The starting design is a 117-residue nanobody (VHH) modelled against a bacterial cysteine-rich CPCC domain-containing protein. Residues are numbered sequentially along each chain, not by an antibody scheme.

Target: MPLHQCPCCDYFSLPTRGEYDICNVCFWEDNGIDVDEPDEYSGPNHMTLREGRQNFLQVGACHPNSVKHVMHVDDRLWLRYRGRTLKT

Starting nanobody: QVQLQESGGGLVQAGGSLRLSCKASGITVSDYYMTWYRQAPGKERELVALISRHLKIRTVDSVKGRFTISRDNVQNTVYLEMNNLKPEDTAVYYCNAELTGTDEDYWGQGTQVTVSS

Here is the predicted structure of the unmutated complex.
Amino acid sequence: MPLHQCPCCDYFSLPTRGEYDICNVCFWEDNGIDVDEPDEYSGPNHMTLREGRQNFLQVGACHPNSVKHVMHVDDRLWLRYRGRTLKT
Amino acid sequence: QVQLQESGGGLVQAGGSLRLSCKASGITVSDYYMTWYRQAPGKERELVALISRHLKIRTVDSVKGRFTISRDNVQNTVYLEMNNLKPEDTAVYYCNAELTGTDEDYWGQGTQVTVSS
Repeated sequence: MPLHQCPCCDYFSLPTRGEYDICNVCFWEDNGIDVDEPDEYSGPNHMTLREGRQNFLQVGACHPNSVKHVMHVDDRLWLRYRGRTLKT
Repeated sequence: QVQLQESGGGLVQAGGSLRLSCKASGITVSDYYMTWYRQAPGKERELVALISRHLKIRTVDSVKGRFTISRDNVQNTVYLEMNNLKPEDTAVYYCNAELTGTDEDYWGQGTQVTVSS
């Protein structure tokens, strides 16, 4: 089954979108918010997508407390990645 | 006061089965990410299985098909059903409850699982 792009880390890691699946790469719980709604609050993650994406860039997980859950860097090499930029 | 209490560990022969329980008080398990971790002597603690608030499950590859995490909201308890146990599964198993994006991170004291050959 094709993987879908995680809104937080941009790796193609989700089995579908908007079904509360947890990204194996960054631990983001996907309630359907995407890069077109970067400032909407995500209840499951207790932050906005903009905050989650910044955290991923800084520490490799959607939140510092989630670093223990994230995929090892070597395992990420098997996943497709396409970086995206949020608009201001 | 939050308490997570594991039970169901013990000594079992290879190929056998155990069911671990994590009974929670002071929190409602359906509001939390509930995770089983294990730690063998001399090794780092590792995630075994996680169940999300929305019943999404993550399982480490080494136990896929053998271990099943589940949640009973009425009894406020999380389970780990362990089948086809191997000596490599010998470890202390810990229950963890957390909410992403918060400081809430609770641990049980652990239950020993020993699998003999």

Structures and outcomes alike are computer predictions, with binding judged by a model's score for the interface rather than measured.

The nanobody's CDR1 and CDR2 lie against the target's strands. Tyr33 packs on target Ile22 and Phe27, Leu50 on Phe27, and His54 on Tyr20, while Tyr33 and His54 both hydrogen-bond to target Glu29. Lys56 forms a salt bridge with target Asp21. Arg58 rests on target Phe27 and hydrogen-bonds to Asn24 and the backbone of Cys23 and His69.

CDR3 covers a neighbouring patch of loop and helix. Leu99, Thr100 and Thr102 gather around target His46, Glu98 and Asp105 pair with target Lys68, and Glu98 and framework Tyr37 hydrogen-bond to target His69.

Each step mutates the template, meaning the best design so far, and is compared with it.

## Step 1: Position 54

With p.His54Ser, computed binding goes down. The histidine packs on target Tyr20 and hydrogen-bonds to Glu29, whereas the serine variant cannot be placed reliably. Serine can form hydrogen bonds too, but it is probably too short to reach the carboxylate and has no ring to lay against the tyrosine. The template is unchanged.

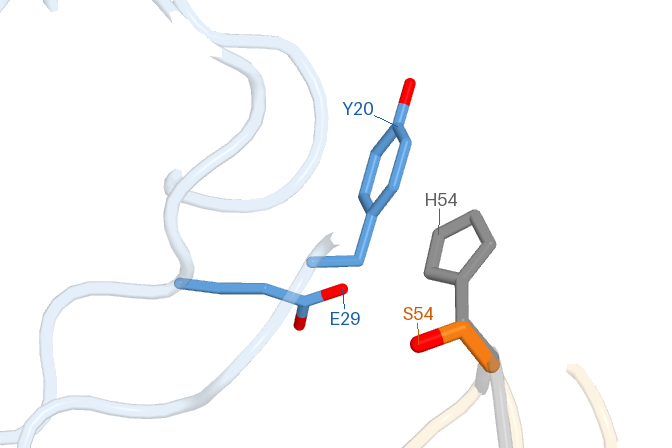
The p.His54Ser site with target Tyr20 and Glu29, showing the old side chain in gray, the new one in orange and target residues in blue. These views use one predicted model apiece and draw its polar contacts as dashes; the text follows the consensus of the predictions, so the two can differ.

## Step 2: Positions 56 and 58

The pair p.Lys56His + p.Arg58Tyr scores below the template and is dropped. Lys56 supplies the salt bridge to target Asp21, and Arg58 donates hydrogen bonds to the target backbone. The mutant has no dependable pose. Replacing long, flexible cations with stiff rings plausibly disrupts those bonds, though the two effects cannot be separated.

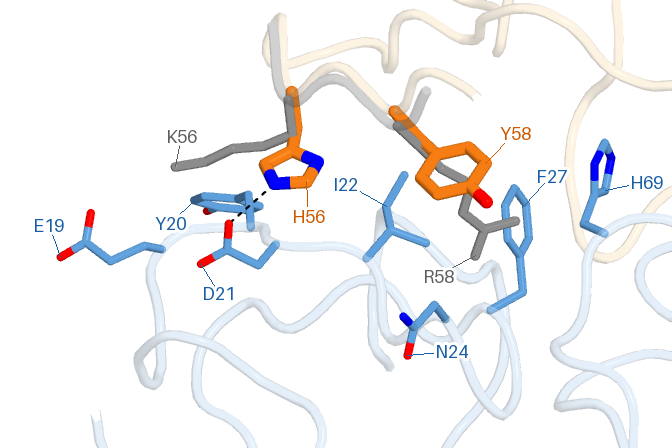
The mutations p.Lys56His + p.Arg58Tyr, with target residues including Tyr20, Asp21, Asn24 and Phe27.

## Step 3: Position 28

The p.Thr28Ala variant is a better predicted binder and becomes the template. Neither threonine nor alanine at this CDR1 position makes a lasting contact with the target. Elsewhere, nanobody Thr100 gains packing on target Asn45, and Tyr37 loses its hydrogen bond to target His69. The effect may be indirect, through loop shape, but the contacts do not explain it.

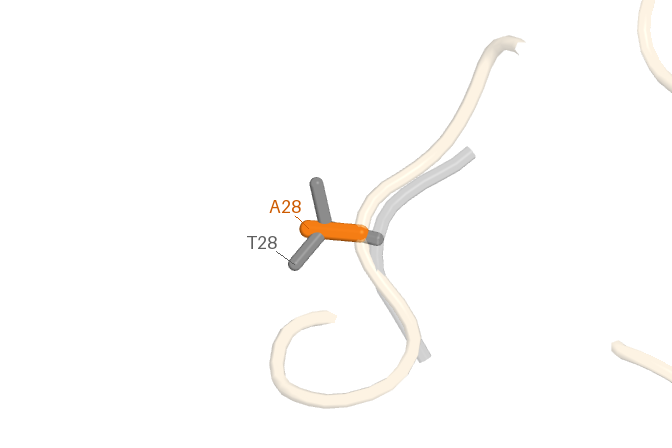
The p.Thr28Ala site, with no target residue near enough to be drawn.

## Step 4: Position 33

The mutation p.Tyr33Arg is predicted to weaken binding and is not kept. Arginine turns the hydrogen bond with target Glu29 into a salt bridge and still lies on Phe27, but it no longer packs on Ile22. New contacts from nanobody Tyr37 to target His69 and from Lys56 to target Glu19 do not compensate. An aromatic ring seems to suit this partly hydrophobic surface better than a flexible, charged chain.

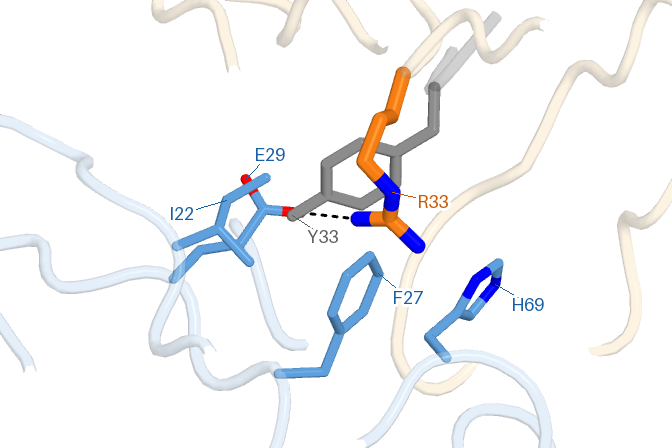
The mutation p.Tyr33Arg beside target Ile22, Phe27, Glu29 and His69.

## Step 5: Position 54

Computed binding falls sharply with p.His54Arg, so the template stays. Arginine could in principle pair with target Glu29, yet the model finds no convincing arrangement to replace the histidine's contacts with Glu29 and Tyr20. Since both a smaller and a longer residue lose ground, the site probably favors histidine's compact, polar ring.

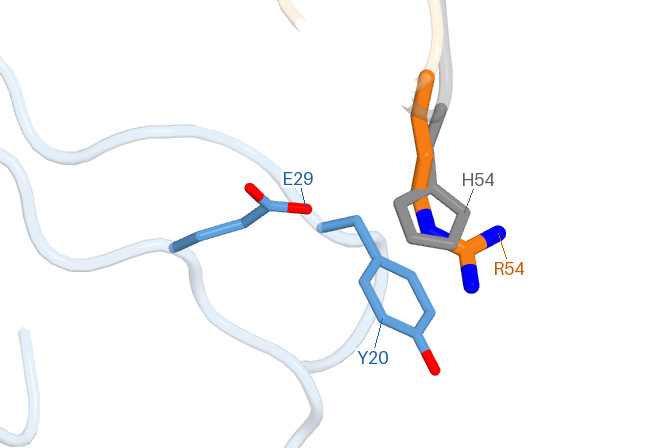
The mutation p.His54Arg with target Tyr20 and Glu29.

## Step 6: Positions 50 and 53

The variant p.Leu50Pro + p.Arg53Ile is inferior by the score and is set aside. Proline gives up the leucine's packing on target Phe27. Position 53 stays peripheral, grazing target Glu29 instead of Gly43 and Pro44.

Nanobody Tyr33 also loses its hydrogen bond to target Glu29. In CDR3, Thr100 trades target Asn45 for Phe27, and the Gly101 backbone bonds to target His63. Proline may distort the base of CDR2, but neither mutation is tested alone.

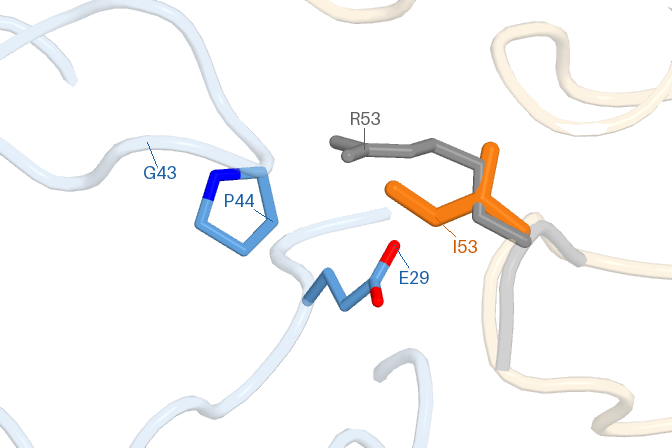
The p.Arg53Ile mutation with target Glu29, Gly43 and Pro44.

## Step 7: Positions 58 and 105

Together, p.Arg58His + p.Asp105His give a much poorer predicted binder, and both are discarded. In the template, Arg58 hydrogen-bonds to target Asn24 and the Cys23 backbone, while Asp105 only brushes target Lys68. The mutant's placement is uncertain. Arg58 has more to lose, making it the likelier cause, although removing an acid near the lysine could contribute.

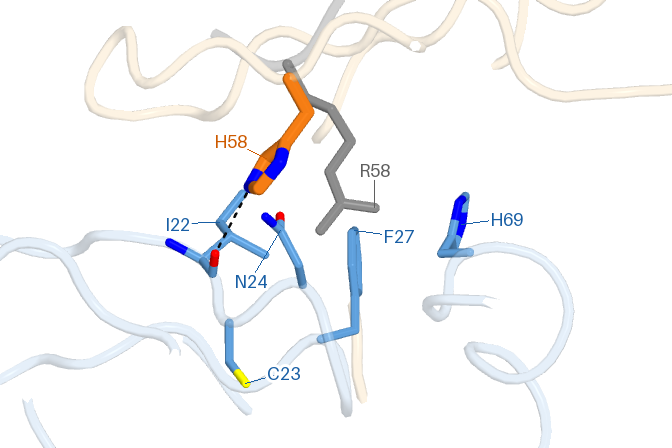
The p.Arg58His mutation among target Ile22, Cys23, Asn24, Phe27 and His69.

## Step 8: Positions 33 and 101

The combination p.Tyr33Arg + p.Gly101Asp scores far below the template and is not retained. No trustworthy pose emerges. Arg33 alone costs less in step 4, which suggests that the aspartate adds to the damage. Gly101 lies close to target Asn45, His46, Met47 and His63, where a charged side chain may be hard to accommodate.

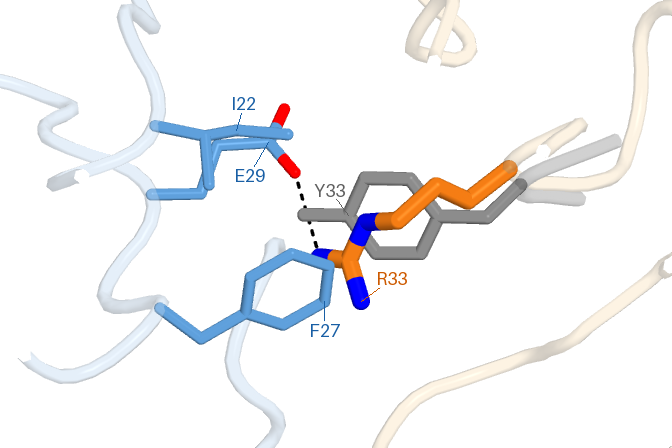
The p.Tyr33Arg mutation facing target Ile22, Phe27 and Glu29.

## Step 9: Position 58

On its own, p.Arg58Phe is predicted to weaken binding greatly, and the template stands. The complex can no longer be modelled with confidence. Phenylalanine might look like a partner for nearby target Phe27, but its side chain cannot hydrogen-bond to Asn24 or the Cys23 backbone. This isolated change points to a need for arginine's reach and hydrogen-bond donors.

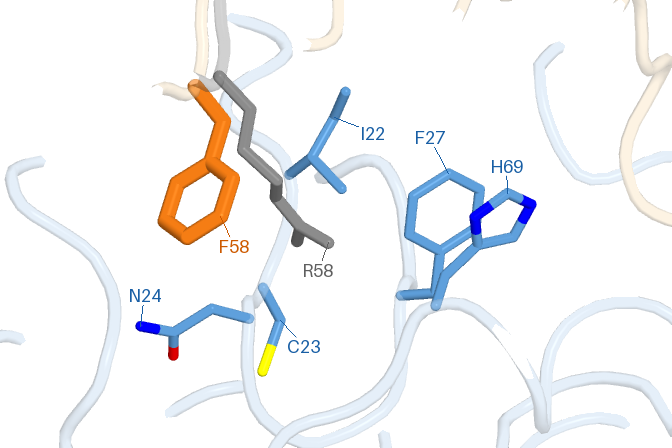
The mutation p.Arg58Phe with target residues including Cys23, Asn24 and Phe27.

## Step 10: Positions 101 and 103

For p.Gly101Leu + p.Asp103Gln, computed binding goes down, and neither mutation is carried forward. Both make new contacts, Leu101 with target His46 and Gln103 with target Asn65. However, nanobody Leu99 loses its packing on His46. Thr100 gives up target Asn45 and its backbone hydrogen bond to His46, engaging His63 and Asn65 instead. The added contacts appear to come at the expense of the loop's existing fit.

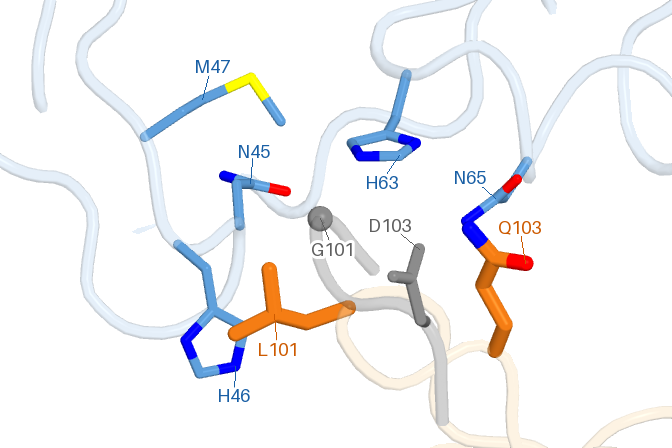
The mutations p.Gly101Leu + p.Asp103Gln with target Asn45, His46, Met47, His63 and Asn65.

## Step 11: Positions 33 and 103

The p.Tyr33Lys + p.Asp103Gln variant is a poorer predicted binder and is left behind. Lysine keeps the packing on target Ile22 and Phe27 and forms a salt bridge with Glu29. Gln103 only skims target Asn65, and nanobody Trp107 gains packing on target Lys68. The contacts show no obvious loss. A thin chain may cover the hydrophobic patch less well than a ring, but Gln103 could also be responsible.

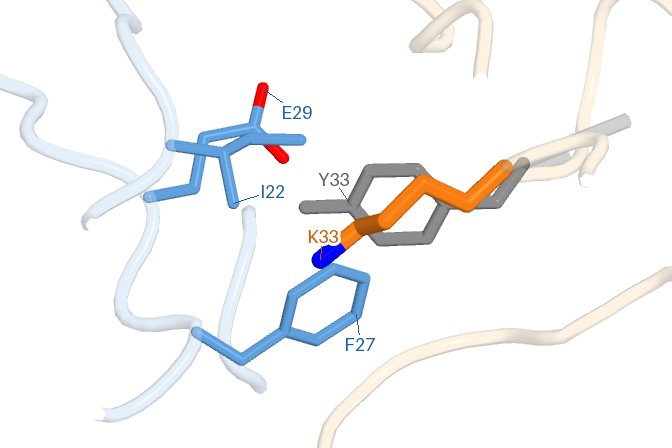
The p.Tyr33Lys mutation against target Ile22, Phe27 and Glu29.

## Step 12: Position 56

Introducing p.Lys56Glu sends computed binding steeply down, so the lysine stays. It packs on target Tyr20 and Asp21 and forms a salt bridge with the latter; the glutamate variant has no reliable pose. Charge reversal places an acid beside target Asp21 and near Glu19, probably turning attraction into repulsion.

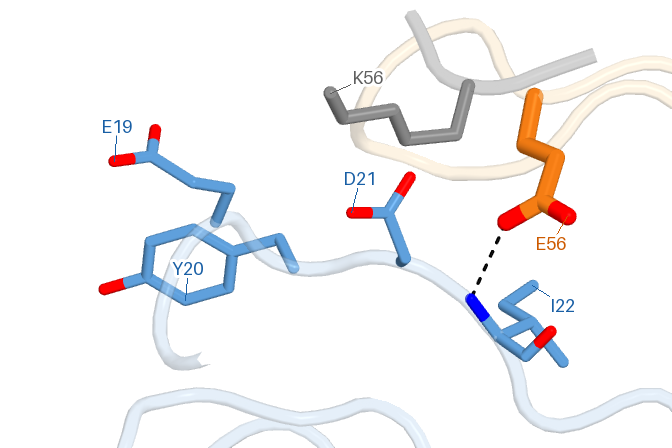
The mutation p.Lys56Glu beside target Glu19, Tyr20, Asp21 and Ile22.

## Step 13: Position 99

The p.Leu99Gln variant is far superior by the score and becomes the template. Glutamine packs on target His46 just as leucine does, and the only other change noted is that nanobody Arg58 loses its hydrogen bond to target Asn24. A polar amide may suit the histidine's surroundings better than a hydrocarbon, but the contacts do not account for so large a gain.

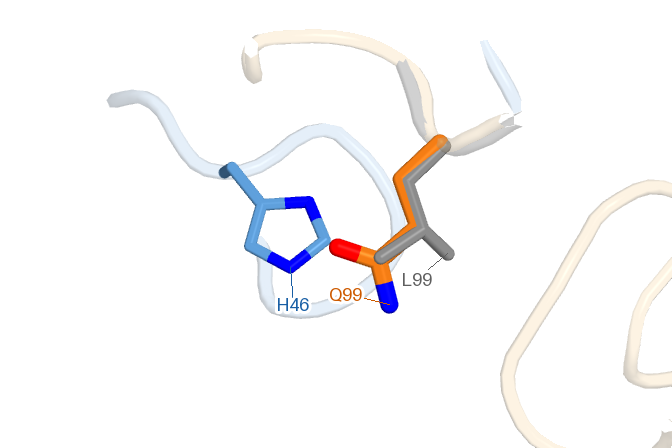
The mutation p.Leu99Gln next to target His46.

## Step 14: Positions 53 and 104

The pair p.Arg53Pro + p.Glu104Asp scores above the template, and both mutations are adopted. Arg53 brushes target Gly43 and Pro44, whereas proline makes only glancing contact with target Glu29. Neither acid at position 104 engages the target steadily. Proline might stiffen CDR2 in a useful shape, but the contacts offer no explanation and neither mutation can be credited alone.

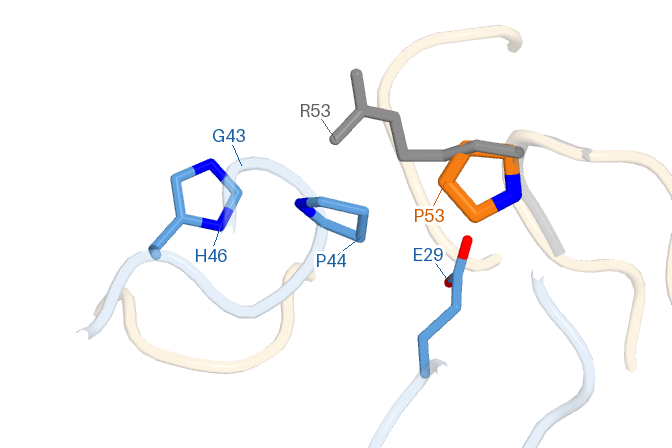
The p.Arg53Pro mutation with target Glu29, Gly43, Pro44 and His46.

## Step 15: Position 100

The mutation p.Thr100Leu makes a far poorer predicted binder and is rejected. Leucine keeps the packing on target Asn45 and also reaches Cys62, but the backbone hydrogen bond to target His46 disappears, as does the packing of nanobody Thr102 on that histidine. The bulkier side chain probably displaces the loop, showing how a side-chain change can cost a main-chain bond.

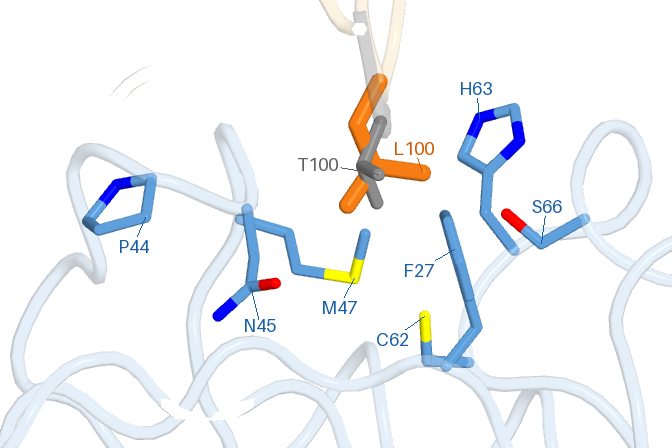
The mutation p.Thr100Leu among target residues including Asn45, Met47, Cys62 and His63.

## Step 16: Positions 50 and 58

With p.Leu50Pro + p.Arg58Leu, computed binding drops heavily, and the template is retained. Both original residues pack on target Phe27, and Arg58 also hydrogen-bonds to the backbone of target Cys23 and His69. The mutant finds no well-defined position. Leucine's side chain cannot supply those bonds, and Pro50 loses Phe27 in step 6, so both may contribute.

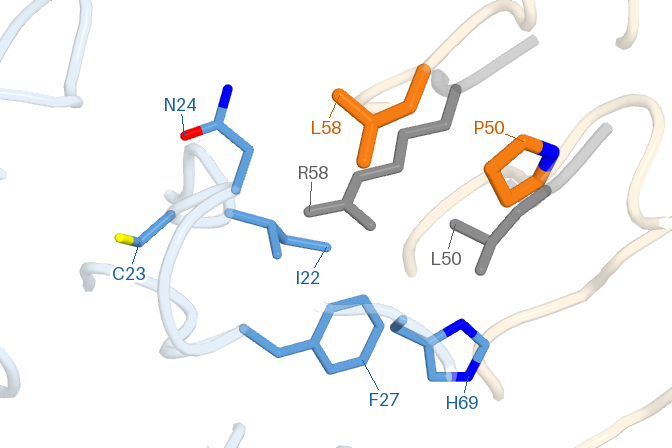
The mutations p.Leu50Pro + p.Arg58Leu with target Ile22, Cys23, Asn24, Phe27 and His69.

## The resulting design

The best design is the template from step 14, carrying p.Thr28Ala + p.Arg53Pro + p.Leu99Gln + p.Glu104Asp. It scores far above the starting nanobody, and its interface is predicted with confidence.

Final nanobody: QVQLQESGGGLVQAGGSLRLSCKASGIAVSDYYMTWYRQAPGKERELVALISPHLKIRTVDSVKGRFTISRDNVQNTVYLEMNNLKPEDTAVYYCNAEQTGTDDDYWGQGTQVTVSS

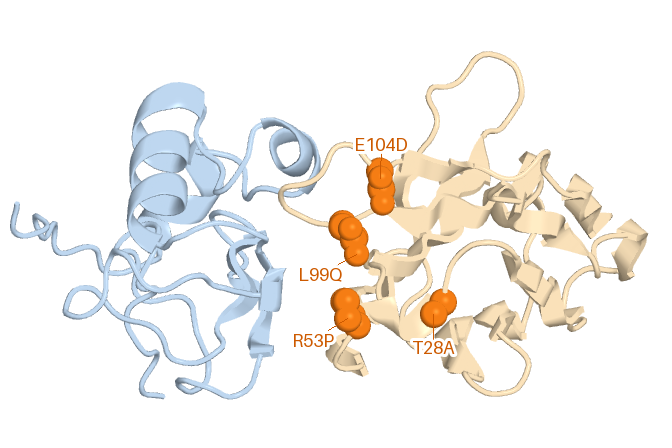
The whole final complex, with the target in pale blue, the nanobody in pale orange and side chains that differ from the start as orange spheres.

## What the target asks of a binder

Along the target's strands, the predictions favor rings that both pack and hydrogen-bond: Tyr33 on target Ile22 and Phe27, and His54 on Tyr20, each bonded to Glu29. They also favor a cation at nanobody position 56 opposite target Asp21, and arginine at 58 to reach the backbone of Cys23 and His69. Leu50 adds hydrophobic contact with target Phe27, though it is never varied alone.

Around target His46, the predictions favor glutamine at nanobody position 99, a compact threonine at 100 that preserves the backbone hydrogen bond and, more tentatively, glycine at 101. The untested Glu98 and Thr102 complete this patch, the first bonding to target Lys68 and His69, the second to Asn65.

The modelled results argue against an acid at 56, a cation in place of either ring, the loss of Arg58, and extra bulk at the CDR3 tip. Additional contacts or salt bridges do not guarantee better predicted binding. The gains come from a polar replacement at 99 and from changes at the margins, including Ala28 and the Pro53 and Asp104 pair, that leave the central contacts in place.